The target is gamma-glutamylcyclotransferase from Alteromonadales.

Target sequence: MSSQPEHLFVYGTLRAGYPNQHILDSIGGNRQSASLCGDLIESGWGAALGCPGLVLNPEGTVIQGEVFSSLNLHKHWDELDAFEGNEYQRVAAEVALHNGKVQLAWVYVVKLTK

Starting minibinder sequence: NLSREELVKLALFAAEKSPRFRERFEAVRKAGGTLGELLGVFKNLMVEHREEFERILREFERSQ

The predicted pose of the binder on its target:
Amino acid sequence: MSSQPEHLFVYGTLRAGYPNQHILDSIGGNRQSASLCGDLIESGWGAALGCPGLVLNPEGTVIQGEVFSSLNLHKHWDELDAFEGNEYQRVAAEVALHNGKVQLAWVYVVKLTK
Amino acid sequence: NLSREELVKLALFAAEKSPRFRERFEAVRKAGGTLGELLGVFKNLMVEHREEFERILREFERSQ
């Protein structure tokens, strides 16, 4: 059992002030501004509804978001994975915090399917 | 009880039939929301606007 918080980078409506904020609020934790490099693409069923998905790319655009940090995330990863759906996978990535520090965080990216 | 594919088709149908659902989905897209996040908003709308959703669902079922 880890005494260290885990971190989730969010770039859409899980952010504070957006329609799905309540999902992370119910888990409980802290948020801070952050960014990472990647590309937002439309793929699969998301494309039919115009929803983007992230592809990590160190040479991509700077994508603004938030890091959600919580001691409770380990209990909720299955729920979050189910919420995002099987079109996405959770991967670890380096994000830049607003203070300039680099933080390792989980992020939902699109699955590359053949 | 709906598969994810059926839920997406219903969401597309709802956006076609309802300016309310369409505008809420567009707000999700503009905010960079994933498909999962859009479907989360859709599920909330089903409860928040139940009578309108039930009419949409009946129309969808007849169209299938």
């Amino acid at each position: 059992m880890s005494s260290q918080p885990e971190h989730l980078f969010v770039y859409g409506t899980l952010r504070a002030g957006y329609p799905n904020q309540h999902i992370l609020d119910s888990i409980g934790g802290n948020r801070q501004s952050a960014s990472l490099c990647g590309d937002l693409i439309e793929s699969g069923w998301g494309a039919a509804l115009g929803c983007p998905g992230l592809v990590l790319n160190p040479e991509g655009t700077v994508i603004q978001g938030e890091v959600f940090s919580s001691l409770n995330l380990h209990k909720h990863w299955d729920e979050l994975d189910a919420f995002e759906g099987n079109e996405y996978q959770r991967v670890a990535a380096e994000v830049a915090l607003h203070n300039g520090k680099v933080q390792l965080a989980w992020v939902y990216v699109v699955k590359l399917t053949k | 009880n709906l598969s994810r594919e059926e839920l997406v088709k219903l969401a597309l149908f709802a956006a076609e039939k309802s300016p309310r659902f369409r505008e809420r989905f567009e707000a999700v897209r503009k905010a960079g929301g994933t498909l999962g996040e859009l479907l989360g908003v859709f599920k909330n709308l089903m409860v928040e606007h139940r009578e309108e959703f039930e009419r949409i669902l009946r129309e969808f079922e007849r169209s299938q």

All structures and binding changes described here are computational predictions, not experimental observations.

The first variant carries E26D in helix 2 of the binder, where Glu26 makes no lasting contact with the target. Predicted binding is essentially unchanged. Asp26 does not engage the target either, which probably explains why shortening the side chain matters so little. The starting design remains the template, the best design so far and the one on which the next mutation is made.

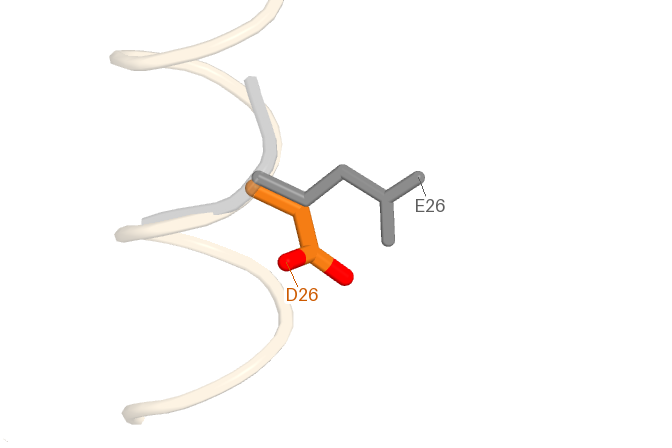
Binder mutation E26D, with the old side chain in gray and the new one in orange; target residues, blue in close-ups, are too distant to appear here. Only one of the repeated predictions is pictured each time, with dashes for its possible hydrogen bonds; the description keeps to bonds found in a majority of the models.

V8A, in helix 1, trims a valine that rests against target Trp45 and Leu49. This mutation is predicted to destabilize the complex greatly. No reliable bound arrangement emerges, so the contacts of Ala8 cannot be described, but this template may depend on the valine's nonpolar surface. Val8 is retained.

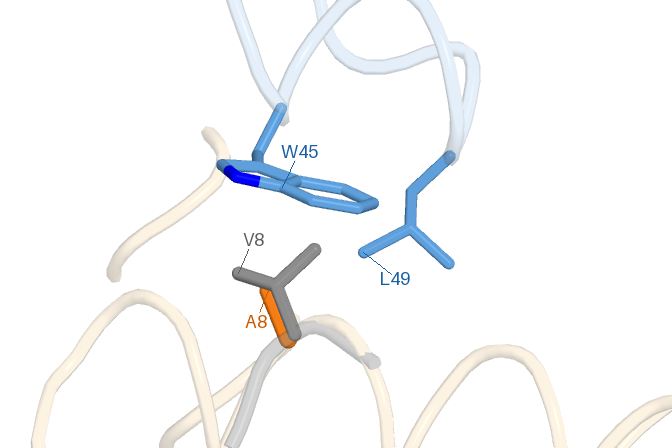
Binder mutation V8A beside target Trp45 and Leu49.

In helix 2, R29T replaces an arginine that hydrogen-bonds to the backbone of target Leu49 and lies against Gly50. The variant is expected to be a weaker binder. Thr29 touches target Gly50 and Cys51, but the hydrogen bond is gone, and binder Val8 loses contact with target Leu49. Threonine is probably too short to reach that backbone, and the template keeps Arg29.

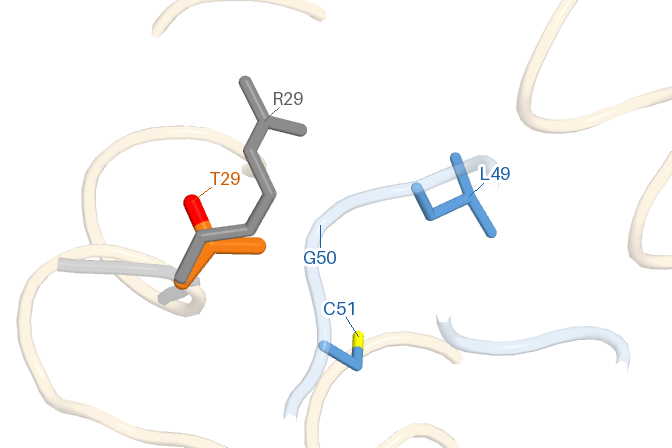
Binder mutation R29T with target Leu49, Gly50 and Cys51.

L38H puts histidine into helix 3, where Leu38 packs against target Leu49 and Cys51. A large destabilization is predicted, and the binder can no longer be placed with confidence. A polar ring likely suits this nonpolar patch poorly, so Leu38 stays.

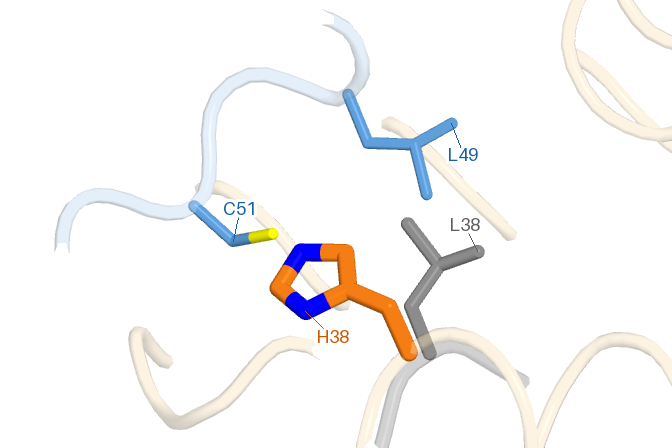
Binder mutation L38H next to target Leu49 and Cys51.

G40E adds a side chain to helix 3, where Gly40 only grazes target Asn20 and Phe83. The mutation is predicted to stabilize the complex. Glu40 now packs against both residues, although binder Val28 loses its contact with target Thr13. Glutamate plausibly fills space that glycine leaves empty, offering methylene groups to the aromatic ring and a polar end compatible with the asparagine. It also generally favors a helix more than glycine does. This variant becomes the template.

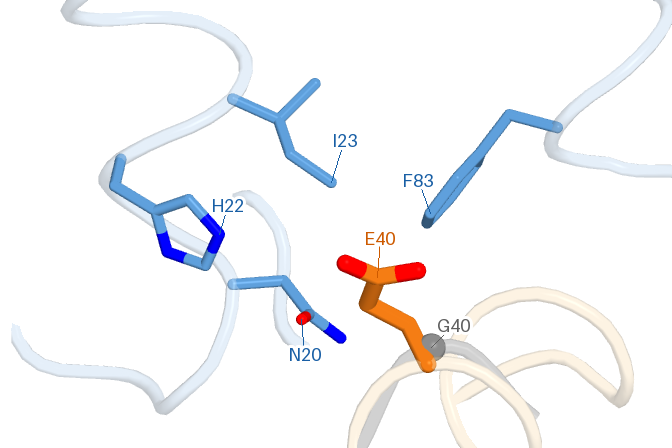
Binder mutation G40E among target Asn20, His22, Ile23 and Phe83.

L12G removes a helix 1 side chain that touches target Ala48 and Leu49. The variant is expected to bind about as well as the template. Gly12 scarcely reaches target Leu49, while binder Arg29 gains a contact with target Cys51, which may offset the loss. The leucine seems dispensable in this setting, but the mutation is not carried forward.

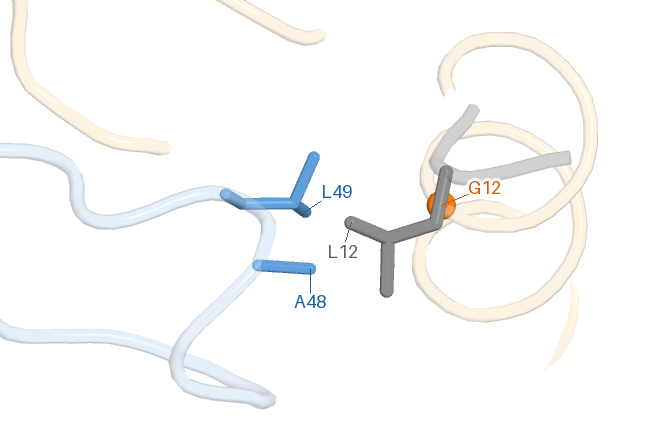
Binder mutation L12G near target Ala48 and Leu49.

V8A is now made on the template containing Glu40, in which Val8 still contacts target Trp45 and Leu49. The result is expected to be a stronger binder. Ala8 keeps only the contact with Trp45, and binder Leu12 leaves target Ala48, but other binder residues engage: Lys9 meets target Trp45, Phe25 meets target Leu49, and Arg29 hydrogen-bonds to the backbone of target Ala48. Perhaps, with Glu40 supporting the interface elsewhere, the smaller side chain lets helices 1 and 2 settle differently. The same mutation can thus have opposite predicted effects in different backgrounds. The template now carries G40E and V8A.

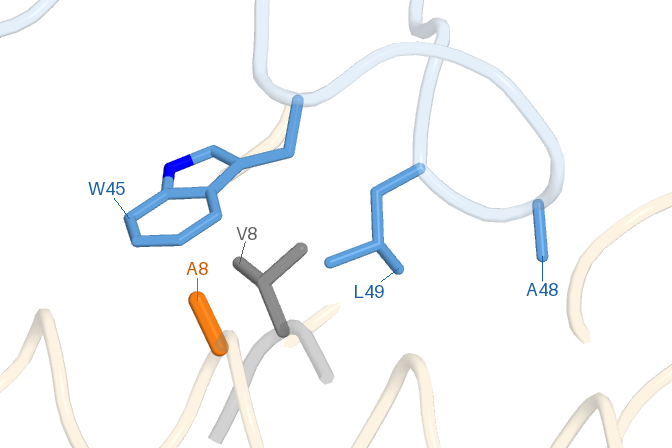
Binder mutation V8A with target Trp45, Ala48 and Leu49.

E37L changes a helix 3 glutamate that hydrogen-bonds to the side chain and backbone of target Thr13 and packs against Thr13, Leu14 and Phe83. Its own backbone bonds to target Asn20, and its negative charge lies near that of target Glu84. The mutation is predicted to destabilize the complex severely, leaving no dependable bound structure. Leucine's side chain cannot form hydrogen bonds, a loss that probably outweighs any relief of charge repulsion. Glu37 is kept.

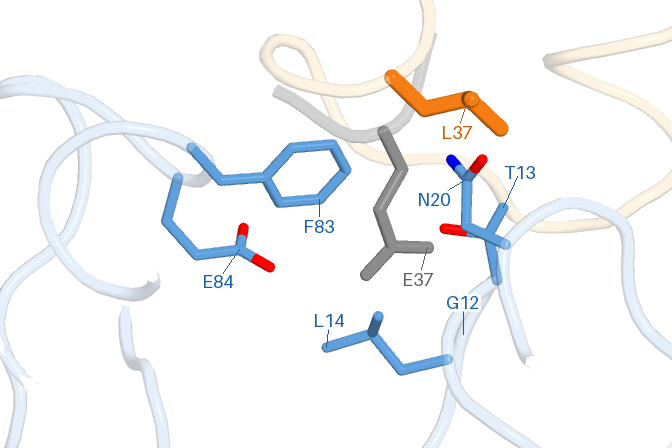
Binder mutation E37L among target Gly12, Thr13, Leu14, Asn20, Phe83 and Glu84.

L38P substitutes proline for the leucine lying against target Leu49 and Cys51. A much weaker binder is expected, and its position on the target is uncertain. Proline probably both disturbs helix 3 and, like histidine, fails to reproduce the leucine's packing. The template is unchanged.

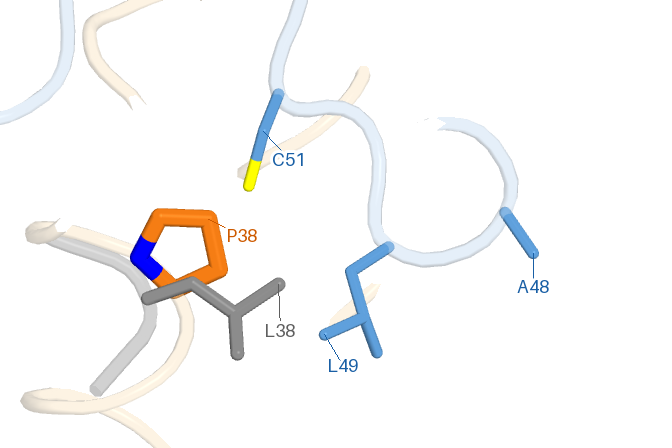
Binder mutation L38P beside target Ala48, Leu49 and Cys51.

A31N enlarges a helix 2 alanine that touches target Tyr18 and hydrogen-bonds through its backbone to target Arg15. The complex is predicted to be far less stable. Asn31 preserves both interactions, yet binder Phe25 parts from target Leu49, and binder Arg29 loses its hydrogen bond and packing with target Ala48. The larger residue may displace helix 2, so Ala31 remains.

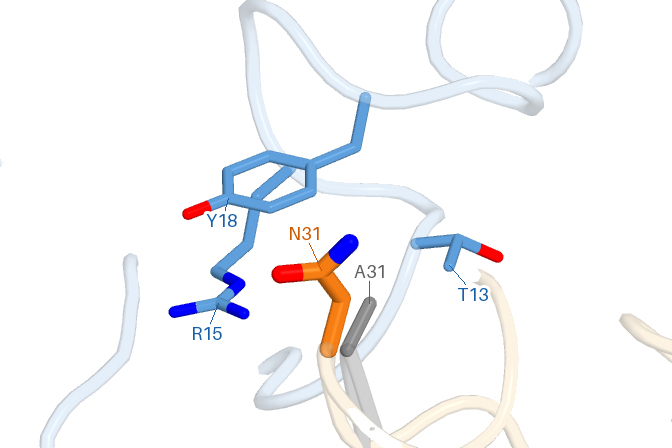
Binder mutation A31N with target Thr13, Arg15 and Tyr18.

In helix 1, A15I replaces an alanine that only brushes target Ala48. This variant is expected to be a far weaker binder. Ile15 makes just a glancing contact with target Leu49. Binder Leu12 and Leu35 gain contacts with target Ala48 and Trp45, respectively, but binder Phe25 and Arg29 lose theirs with target Leu49 and Ala48. The added bulk seems to shift the fit while contributing little itself, and the mutation is dropped.

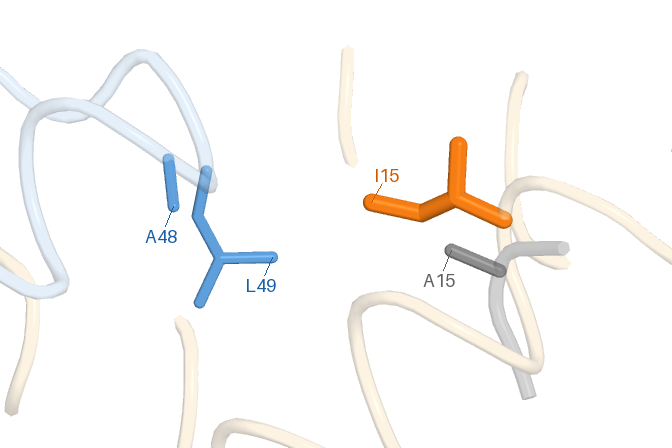
Binder mutation A15I near target Ala48 and Leu49.

L12A shortens a leucine that, in the current template, contacts target Trp45 and Leu49. The mutation is predicted to destabilize the complex. Ala12 reaches only Leu49, and binder Arg29 no longer packs against target Ala48. Glycine is tolerated here in the earlier template with Val8, so the leucine may matter more once its neighbor at position 8 is small. Leu12 stays.

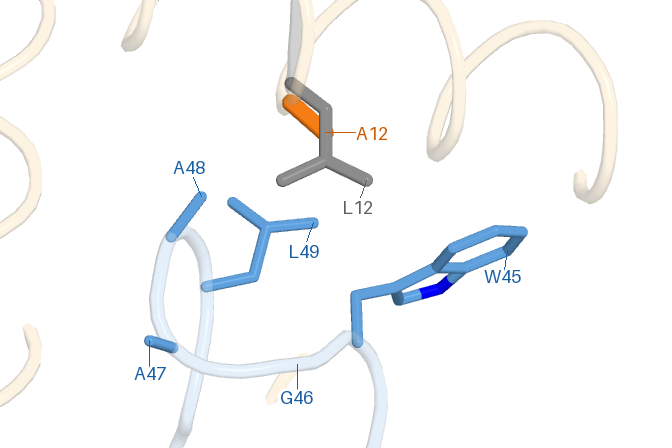
Binder mutation L12A along the target loop from Trp45 to Leu49.

A31V places a branched, nonpolar residue where alanine contacts target Tyr18 and makes a backbone hydrogen bond to target Arg15. Much weaker binding is predicted. Val31 retains these interactions, but binder Phe25 loses target Leu49, and the hydrogen bond from binder Arg29 moves from the backbone of target Ala48 to that of Leu49. Since polar asparagine and nonpolar valine both fare badly, size is the likelier problem. The template keeps Ala31.

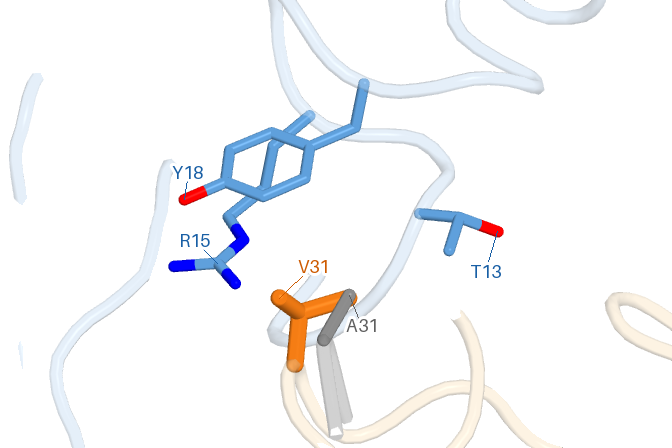
Binder mutation A31V with target Thr13, Arg15 and Tyr18.

A8F introduces an aromatic ring where Ala8 touches target Trp45. The variant is expected to be a much weaker binder. Phe8 contacts both Trp45 and Leu49 of the target, but binder Ala11 and Phe25 lose contact with that leucine, and binder Arg29 loses its hydrogen bond to target Ala48. The ring probably gains its own contact at the expense of the surrounding fit. Ala8 is retained.

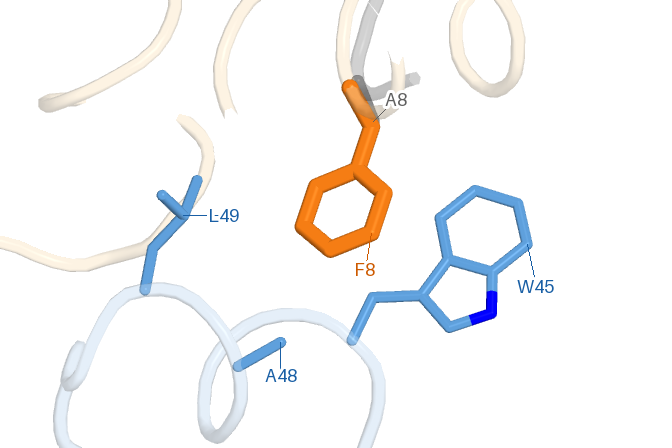
Binder mutation A8F beside target Trp45, Ala48 and Leu49.

E40R reverses the charge of the glutamate resting on target Asn20 and Phe83. The mutation is predicted to destabilize the complex greatly. Arg40 keeps target Phe83 but exchanges Asn20 for Ile23, while binder Phe25 and Arg29 disengage from target Leu49 and Ala48. Either the greater length or the positive charge could be responsible, as this variant does not separate them. Glu40 remains.

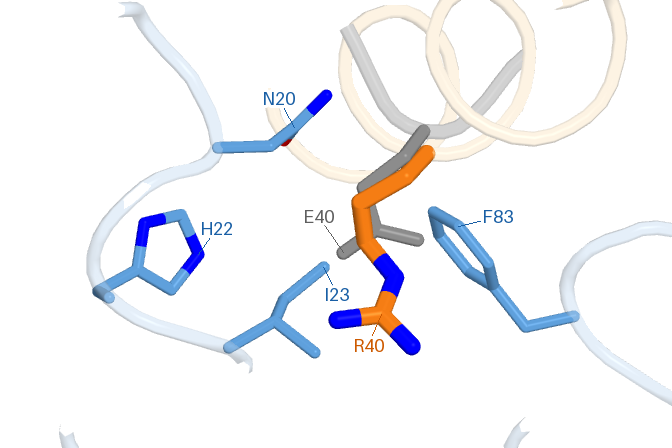
Binder mutation E40R among target Asn20, His22, Ile23 and Phe83.

L35Y alters a helix 3 leucine that packs against target Leu49, Cys51 and Glu87 and forms a backbone hydrogen bond to target Tyr88. A far weaker binder is expected. Tyr35 keeps the hydrogen bond and spreads over target Trp45, Gly46, Leu49, Glu87 and Tyr88, but leaves Cys51. Binder Ala11 also loses target Leu49, and binder Arg29 stops packing against target Ala48 and Cys51. The ring may be too bulky for the site despite its wider reach, and Leu35 is kept.

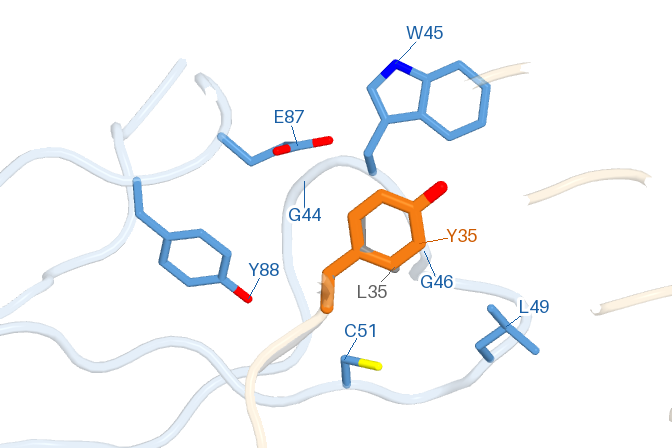
Binder mutation L35Y with target Gly44, Trp45, Gly46, Leu49, Cys51, Glu87 and Tyr88.

L12V puts a shorter, β-branched side chain in place of the leucine contacting target Trp45 and Leu49. The complex is predicted to be less stable. Val12 touches target Ala48 and Leu49, while binder Phe25 and Leu35 both lose contact with Leu49. Like alanine, valine misses target Trp45, suggesting that this template benefits from leucine's reach. The mutation is not adopted.

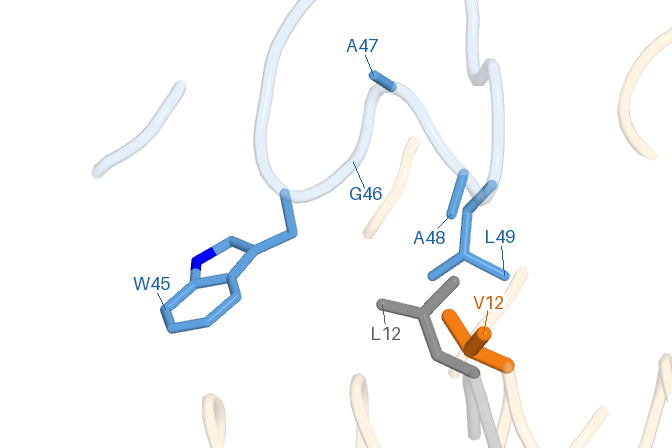
Binder mutation L12V along the target loop from Trp45 to Leu49.

The best design overall combines G40E and V8A and is expected to be a much stronger binder than the starting design.

Final sequence: NLSREELAKLALFAAEKSPRFRERFEAVRKAGGTLGELLEVFKNLMVEHREEFERILREFERSQ

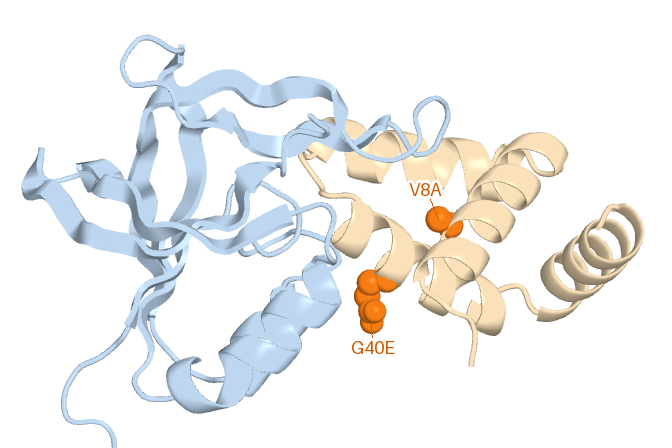
The final complex, with the target in pale blue, the binder in pale orange and the side chains introduced by V8A and G40E as orange spheres.

The predictions favor a binder that fits closely around the target segment from Trp45 to Cys51, largely through nonpolar side chains. Binder Leu35 and Leu38 cover target Leu49 and Cys51, binder Leu12 spans target Trp45 and Leu49, and binder Ala11 and Phe25 add packing against that same leucine. Alanine is preferred at binder position 8, but only with Glu40 present.

Around this patch, the predictions favor long polar side chains on the binder: Arg29 to reach the backbone of target Ala48, Glu37 to hydrogen-bond with target Thr13, and Glu40 to lie against target Asn20 and Phe83. Binder Arg4 forms a salt bridge with target Glu87 and binder Thr34 a hydrogen bond with target Glu84, although no variant tests their importance.

The changes to avoid in the binder are added bulk at positions 8, 15, 31 and 35, histidine or proline at 38, leucine at 37, arginine at 40, and shorter side chains at 29 or, alongside Ala8, at 12. Larger residues often keep or extend their own contacts while the modelled interface loosens around binder Phe25 and Arg29, so the predictions favor side chains sized to preserve the fit of their neighbors.